Researcher: The target is an alpha-amylase/alpha-mannosidase from Methanomethylovorans, possibly a single domain of it: MESVCVCVDLHLPYHLKWYWSAEGYRRPEITTYFDQERVFTDFQRMAADIGRTNRVLERSIDNGAAYTLNLSGTFLDQCSWDPGVLDSFRDLADTGNVAFAASTYYHSLSALYPDLTDFKEQVWMHMEKISELFGIVPSTFVNPELLISGNIGGLLKKLGLKCMIAEGAKNLLREDVPNNVYSDDIPTLLRHIDLSEDVSRRFSDRSWDGSPLIADKFASWVEHIEGDVVTLYLDYGTIPWNESKAGGMFQFLTDLPLSLEEKGISMIKPEDAVKRFDKVKLNTLKTESAARYGMDGMLGNHAQHFYLKELEIIAQELKERAKALDNAHLKHIFGYLQQSDIFLDMNTANITGYERSVNNLSILSDFRRAVWEGSV

The starting design is a 63-residue minibinder: MTRQEKKEEFIRHLFERYGLPEEELERVLEDARNRPDFVEFMDLMLDEAEEHPEVLEERRRRR

Folding the sequences together gives this model.
Amino acid sequence: MESVCVCVDLHLPYHLKWYWSAEGYRRPEITTYFDQERVFTDFQRMAADIGRTNRVLERSIDNGAAYTLNLSGTFLDQCSWDPGVLDSFRDLADTGNVAFAASTYYHSLSALYPDLTDFKEQVWMHMEKISELFGIVPSTFVNPELLISGNIGGLLKKLGLKCMIAEGAKNLLREDVPNNVYSDDIPTLLRHIDLSEDVSRRFSDRSWDGSPLIADKFASWVEHIEGDVVTLYLDYGTIPWNESKAGGMFQFLTDLPLSLEEKGISMIKPEDAVKRFDKVKLNTLKTESAARYGMDGMLGNHAQHFYLKELEIIAQELKERAKALDNAHLKHIFGYLQQSDIFLDMNTANITGYERSVNNLSILSDFRRAVWEGSV
Amino acid sequence: MTRQEKKEEFIRHLFERYGLPEEELERVLEDARNRPDFVEFMDLMLDEAEEHPEVLEERRRRR
């Protein structure tokens, strides 16, 4: 193995409240549909850990690490509640060994829409926001939930993006693990599922055969993998959580670049991997769909498909009526209504998923009515 | 129980379980009867529930 890319994802859902279809066709507000108190509480909990976590990432970088941060637009909006959070991420940016990914601004599944206008607008909006906040132009694209579906590579290149990261799902790969730079329209890195889960979900599991996971052990595993690059995709929140639960996560990240270097393995950015290594042609990147929890986690039932179809309709209605509406305000609310987390909550494997589905569809129905009535 | 009665029972259940404002209940029930998009998604939810009756009959069997 030649290299490792580490992408760390930070998205905090903008939670829907338990909503009833409101009377009155007044201009909706954020508080009409969203539980801002719950969102703020979740933000404060994450913010309490950001300073110490980012200092560990800096220490890791001092030892030779490189990171790509995927900070969702919804998370960046919430940072207005604590400007010190942004300062901490700026300190990481100032190291020179941090890249930032581009995504859909609102953590939306808008890549699934037949009309990609809203997708393109959200990706551009996110790229501009990252450049404004951190002075770094994103080169790497990541869909919410590591989604890959349809043919977006040409559009991403036109936006100035050099590569993307997607789920290393088996339907994209035969029997092989995703250990190279892949290509169709745009160079693509695929998440190494098992190694990513080892560092995140399994790290504090004492019943797991790999426990305790130390940097030298992990580096030995990576050394025995054939290929050019291993791509890790980690949830940011698991870093301080694993440290608080069992300890050792901060030391693991601090030591990891040194342990890899001892084995001739470099931590690099995705854009550097795609410049350095030959691309393996992978036609399934065009023909197949994949996501972190499988496509069925987001589009496995009738309610989820109905929600998606209503979003497509509303996106078109807002596009056609831009000047007739208070469109910036409605577009902002519509952005939050597109979050992938809303689809995940609508899994009807249990009664809560049915209750969530009825509530979420009721809210979307009310918003669509407000868009229609507001056009006068 | 008719299909409409099942849909309304589920809406009443949602209001009770999550403490939603009782003054809004009759309006939402009216929307479930008469507003085309609301009628459409409630029909889809009932169809989904009838495909998986074990999930919704936590307290009793589906009939």

What does the site look like?

Modeller: It combines a target loop bearing Trp18, Trp20 and Ser21 with a helical surface. There, Phe306, Ile351, Tyr354 and Val358 offer nonpolar packing, while Glu355 and Ser365 offer hydrogen bonds. The structures and the effect of every substitution come from computational predictions of the interface, not from measurements.

Researcher: What does E48G do, in the binder's third helix?

Modeller: Predicted binding is reduced. Binder Glu48 hydrogen-bonds to the target's Thr348 and His302 backbone, and lies against Tyr354. The glycine variant cannot be placed reliably, perhaps because it loses the side-chain contacts and loosens the helix. The starting design stays the parent, the best so far, on which each round builds.

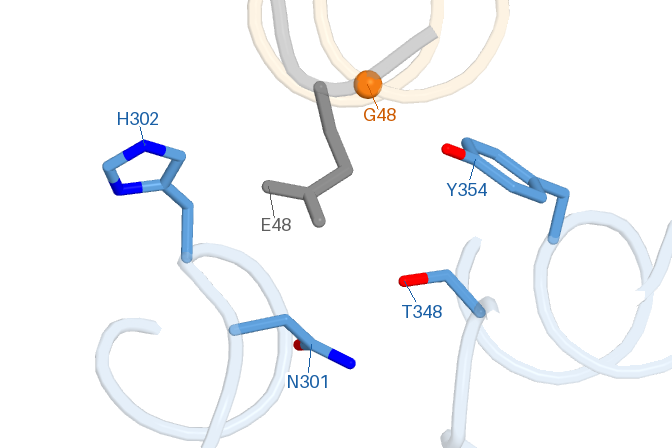
E48G overlaid on the parent's pose, with the old side chain gray, the new residue orange, and target His302, Thr348 and Tyr354 blue. Only one of the repeated predictions is pictured each time, with dashes for its possible hydrogen bonds; some don't hold up in repeat predictions, and the text doesn't count them.

Researcher: And R27V, in the second helix?

Modeller: The modelled interaction gets weaker. Binder Arg27 reaches the target loop, bonding to the Ser21 backbone and touching Ala22. Valine's short side chain cannot make that bond, which may be why the variant's position is uncertain.

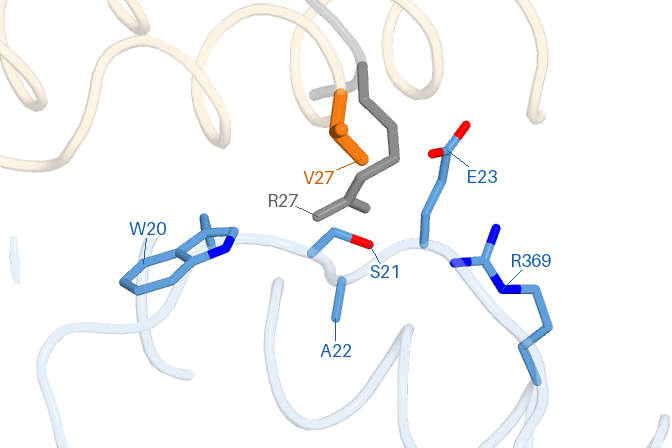
R27V overlaid on the parent's pose, near target Ser21 and Ala22.

Researcher: How does M45F fare, in the third helix?

Modeller: It is computed to be unfavorable. Binder Met45 fits among the target's Ala303, Tyr354, Ser357, Val358 and Leu361. A rigid phenyl ring may be too bulky for that hollow, though there is no dependable arrangement of the variant to inspect.

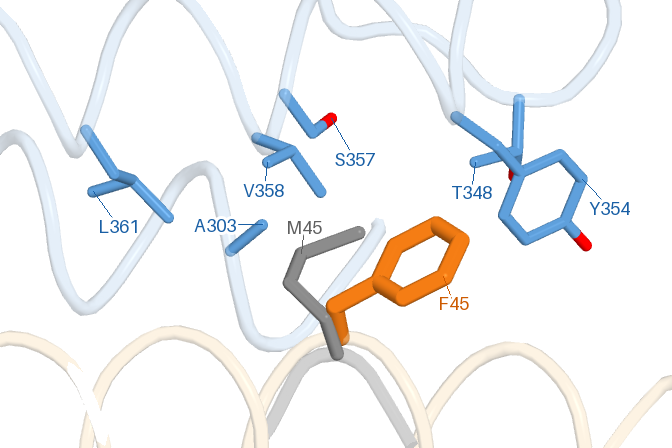
M45F among target Ala303, Tyr354, Val358 and Leu361.

Researcher: What about V28L, in the second helix?

Modeller: This substitution reduces predicted binding. Binder Val28 rests against target Trp20 and Ser21. With leucine, the complex is no longer predicted with confidence, and the longer side chain plausibly crowds the loop.

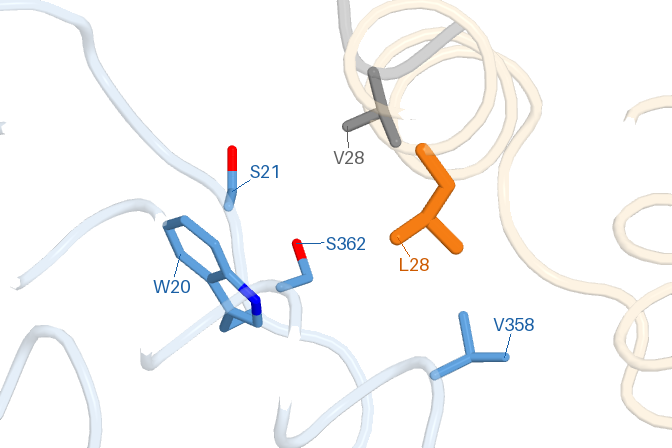
V28L beside target Trp20 and Ser21.

Researcher: And V28A, at the same position?

Modeller: The modelled interaction gets much stronger. Alanine keeps the contact with target Trp20 and gives up Ser21. Binder Asp31 gains a hydrogen bond to that tryptophan, and binder Leu20 trades it for target Tyr19. Taken with the leucine result, this suggests that a small side chain lets the helix settle against the loop. This variant becomes the parent.

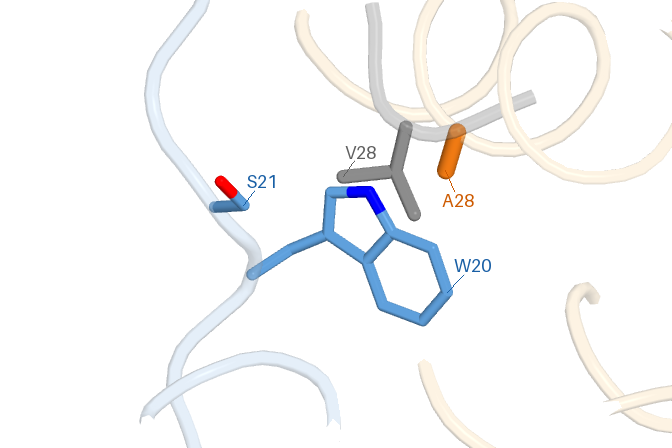
V28A beside target Trp20 and Ser21.

Researcher: What happens with F38L, in the third helix?

Modeller: Predicted binding is greatly reduced. Binder Phe38 spans both parts of the target site, touching Trp20 and Ser21 on the loop and Ser362 and Ser365 on a helix. Leucine only grazes these surfaces. It is still hydrophobic, so the ring's reach and broad face probably matter.

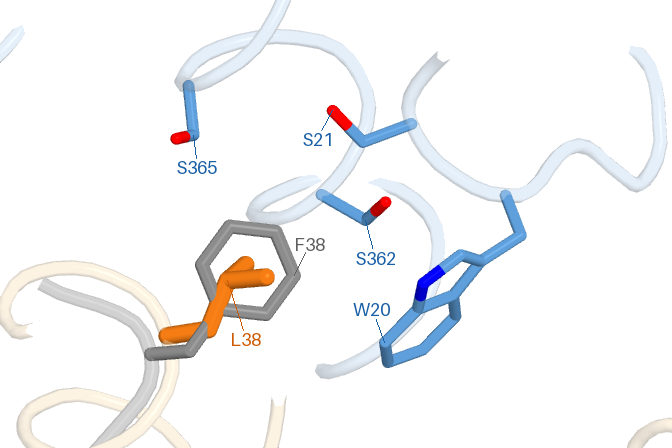
F38L with target Trp20, Ser21, Ser362 and Ser365.

Researcher: And L44S, further along that helix?

Modeller: That is computed to be strongly unfavorable. Binder Leu44 covers target Phe306, whereas serine touches target His302, and the binder shifts. Some contacts form elsewhere, but they apparently cannot replace a nonpolar partner for the aromatic ring.

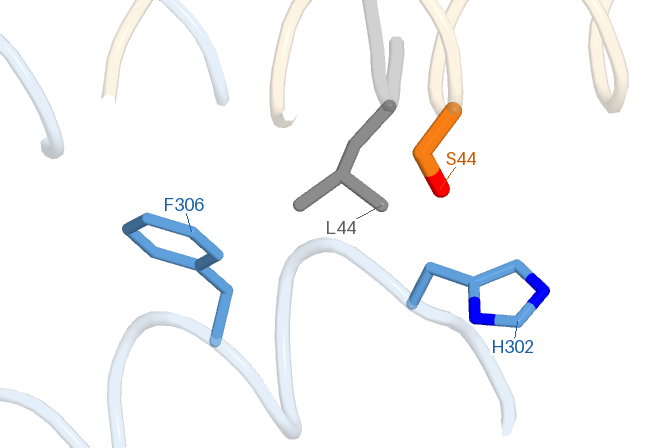
L44S near target His302 and Phe306.

Researcher: What does D37Q do, near the start of that helix?

Modeller: It weakens the modelled interaction. Binder Asp37 hydrogen-bonds to target Ser365, while the longer, neutral glutamine bonds to target Glu310 instead. Binder Arg35 and Phe38 also lose touch with target Ser21, so aspartate may help keep this corner aligned.

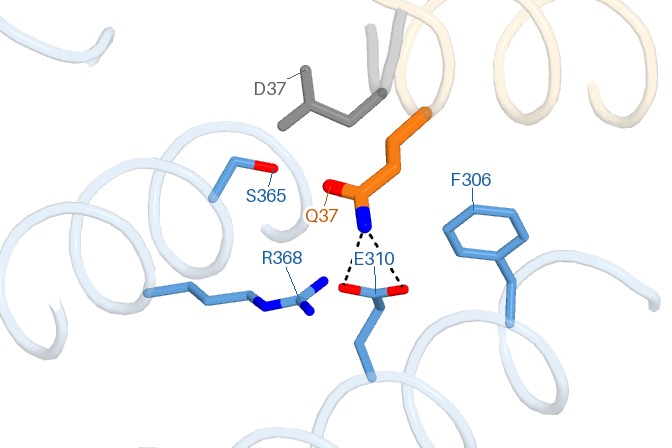
D37Q with target Glu310 and Ser365.

Researcher: How about E48Y?

Modeller: Predicted binding is sharply reduced. In this parent, Glu48 lies against the target's Asn301, Thr348 and Tyr354, with a hydrogen bond to the threonine. Tyrosine leaves the binder's placement unresolved, as glycine did. Neither removing the side chain nor adding a large ring seems to replace a flexible, polar one.

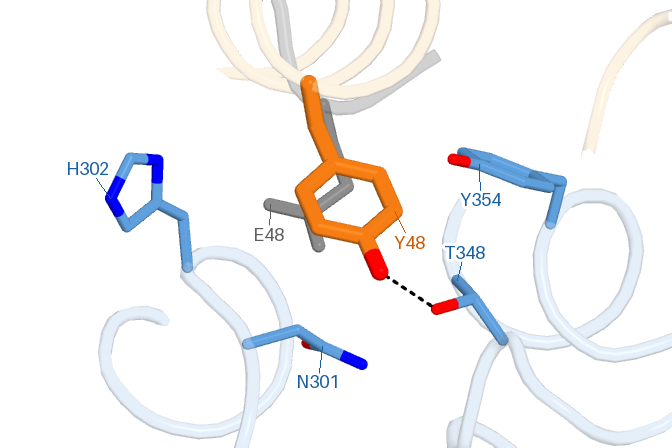
E48Y near target Asn301, Thr348 and Tyr354.

Researcher: What comes of M45I?

Modeller: Predicted binding is improved. Isoleucine touches the same target residues as methionine does in this parent: Ala303, Tyr354, Ser357 and Val358. Binder Leu14, Phe41 and Val55 gain packing on target Trp20, Val358 and Tyr354 respectively, although binder Glu48 loses its bond to target Thr348. A compact, branched side chain may seat the binder better than flexible methionine or bulky phenylalanine. M45I joins V28A in the parent.

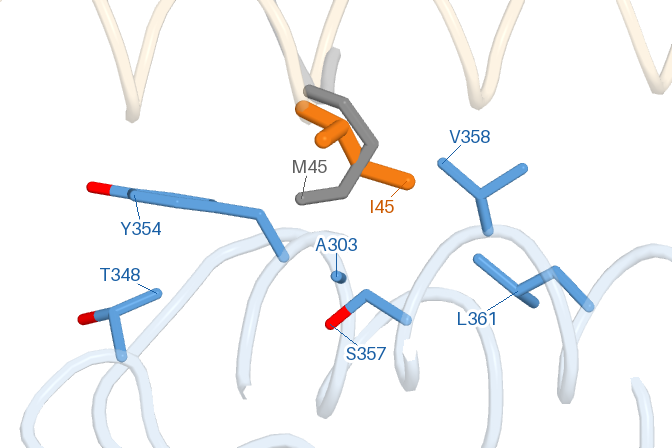
M45I among target Ala303, Tyr354, Ser357 and Val358.

Researcher: And Y18Q, in the first helix?

Modeller: The modelled interaction becomes far weaker. Binder Tyr18 does two jobs, packing against the target's Trp18 and Glu355 and hydrogen-bonding to that glutamate. Glutamine touches and bonds to the tryptophan but lets go of the glutamate. Binder Phe10 and Ile11 lose contacts too, suggesting that the ring helps position the whole helix.

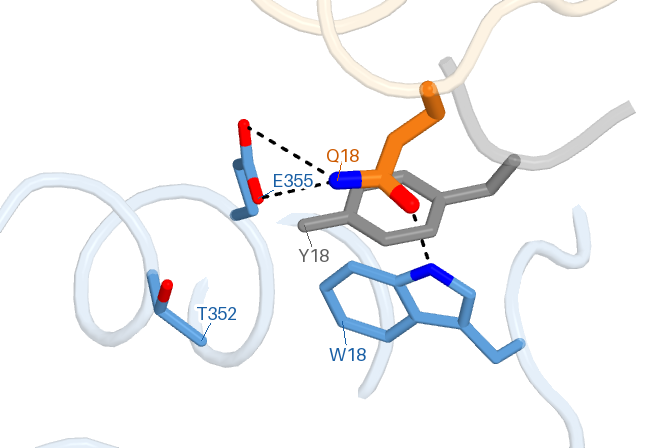
Y18Q with target Trp18 and Glu355.

Researcher: What about R59M, in the fourth helix?

Modeller: It is computed to be favorable. Binder Arg59 bonds to the target backbone at Asn350 and Ile351 and touches Thr352 and Tyr354. Methionine gives all that up to lie against target Ile351, which binder Val55 now touches too. A small hydrophobic cluster may be worth more here than hydrogen bonds that compete with water. R59M is carried forward.

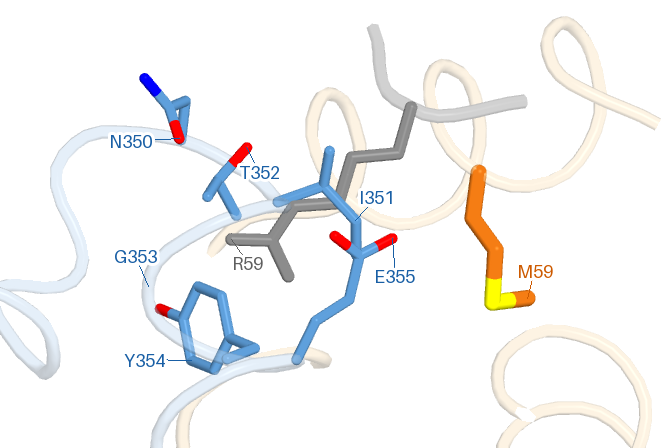
R59M near target Asn350, Ile351, Thr352 and Tyr354.

Researcher: And E58I, next door?

Modeller: Predicted binding is reduced. Both glutamate and isoleucine touch target Ile351. Elsewhere, binder Ile45 loses target Ala303 while binder Leu14 gains target Val358. These contacts do not clearly explain the result.

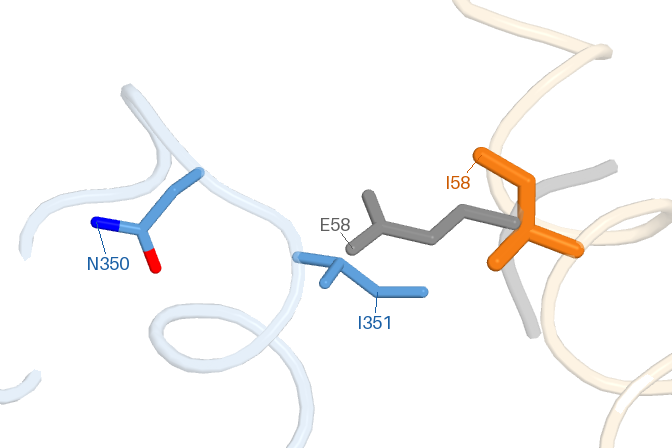
E58I beside target Asn350 and Ile351.

Researcher: How does D37S compare with the parent?

Modeller: The modelled interaction is weaker. Serine scarcely reaches target Ser365, and both it and binder Arg35 lack the parent's hydrogen bonds to that residue. Glutamine also lost aspartate's bond, so the length and charge of aspartate appear well matched to this spot.

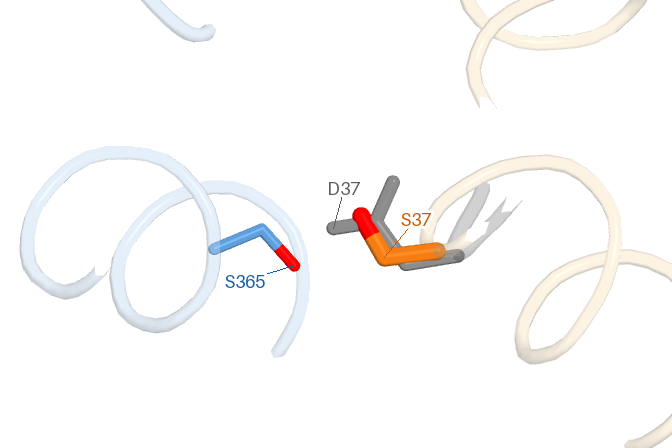
D37S beside target Ser365.

Researcher: What does L44N do?

Modeller: It greatly reduces predicted binding. In this parent, Leu44 touches target His302 and Phe306, and asparagine keeps only the histidine. As with serine, a polar replacement abandons the phenyl ring, which supports a need for hydrophobic packing there.

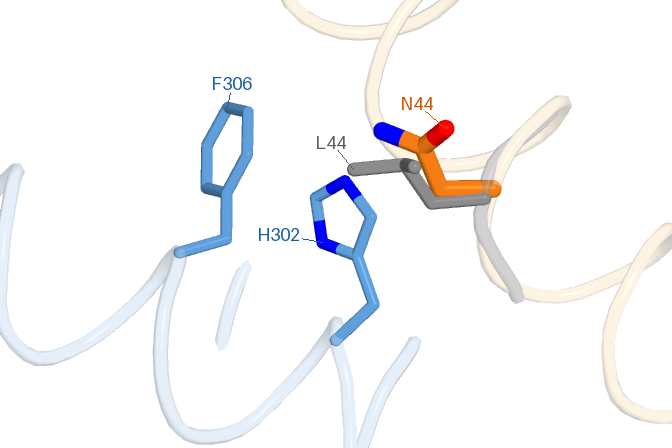
L44N near target His302 and Phe306.

Researcher: And Y18I?

Modeller: The substitution is computed to be unfavorable. Isoleucine still lies against target Trp18 but loses tyrosine's packing and hydrogen bond with target Glu355. Binder Arg17 gains a salt bridge to that glutamate, apparently without making up the loss. Like glutamine, isoleucine does only part of tyrosine's job.

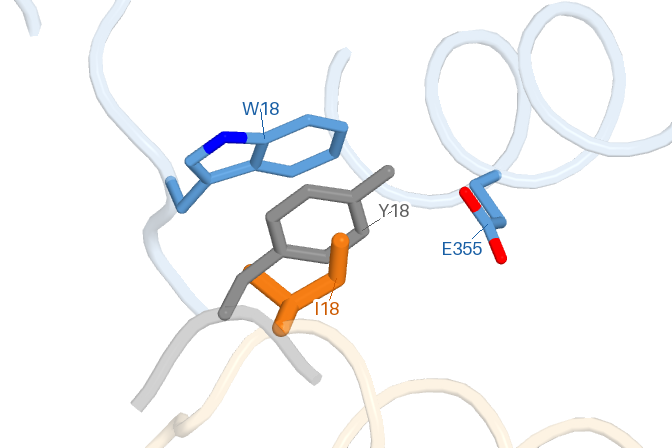
Y18I with target Trp18 and Glu355.

Researcher: Which design comes out best overall?

Modeller: The one carrying V28A+M45I+R59M, which has a confidently modelled interface and much better predicted binding than the starting design.

Its sequence is: MTRQEKKEEFIRHLFERYGLPEEELERALEDARNRPDFVEFMDLILDEAEEHPEVLEEMRRRR

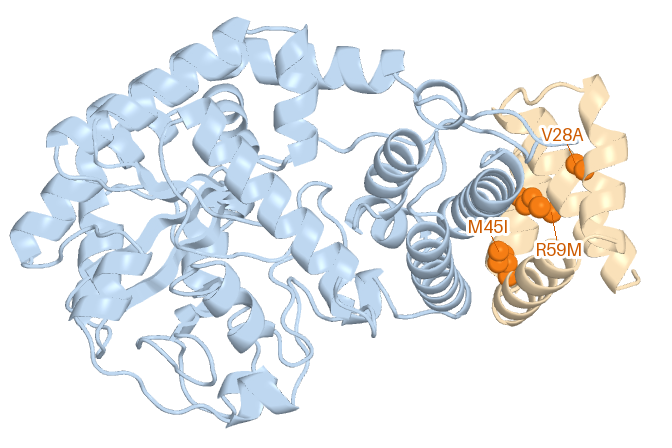
The final complex, with the target pale blue, the binder pale orange, and the side chains changed by V28A+M45I+R59M as orange spheres.

Researcher: So what does this target want from a binder?

Modeller: The predictions favor nonpolar side chains sized to their surroundings. That means a small alanine at binder position 28 against target Trp20, a compact isoleucine at 45 beside target Tyr354 and Val358, leucine at 44 over target Phe306, and methionine at 59 against target Ile351. They also favor two binder aromatics that link the target's loop to its helical surface, Phe38 and Tyr18, the latter bonding to target Glu355.

Among the binder's polar residues, they favor keeping Arg27 for the target's Ser21 backbone, Asp37 for target Ser365, and Glu48 beside target Tyr354. They disfavor extra bulk at binder position 28, rings at 45 or 48, glycine at 48, polar residues at 44, and losing the rings at 18 or 38. Hydrophobicity alone is a poor guide, since valine at 27 and isoleucine at 58 both reduce predicted binding.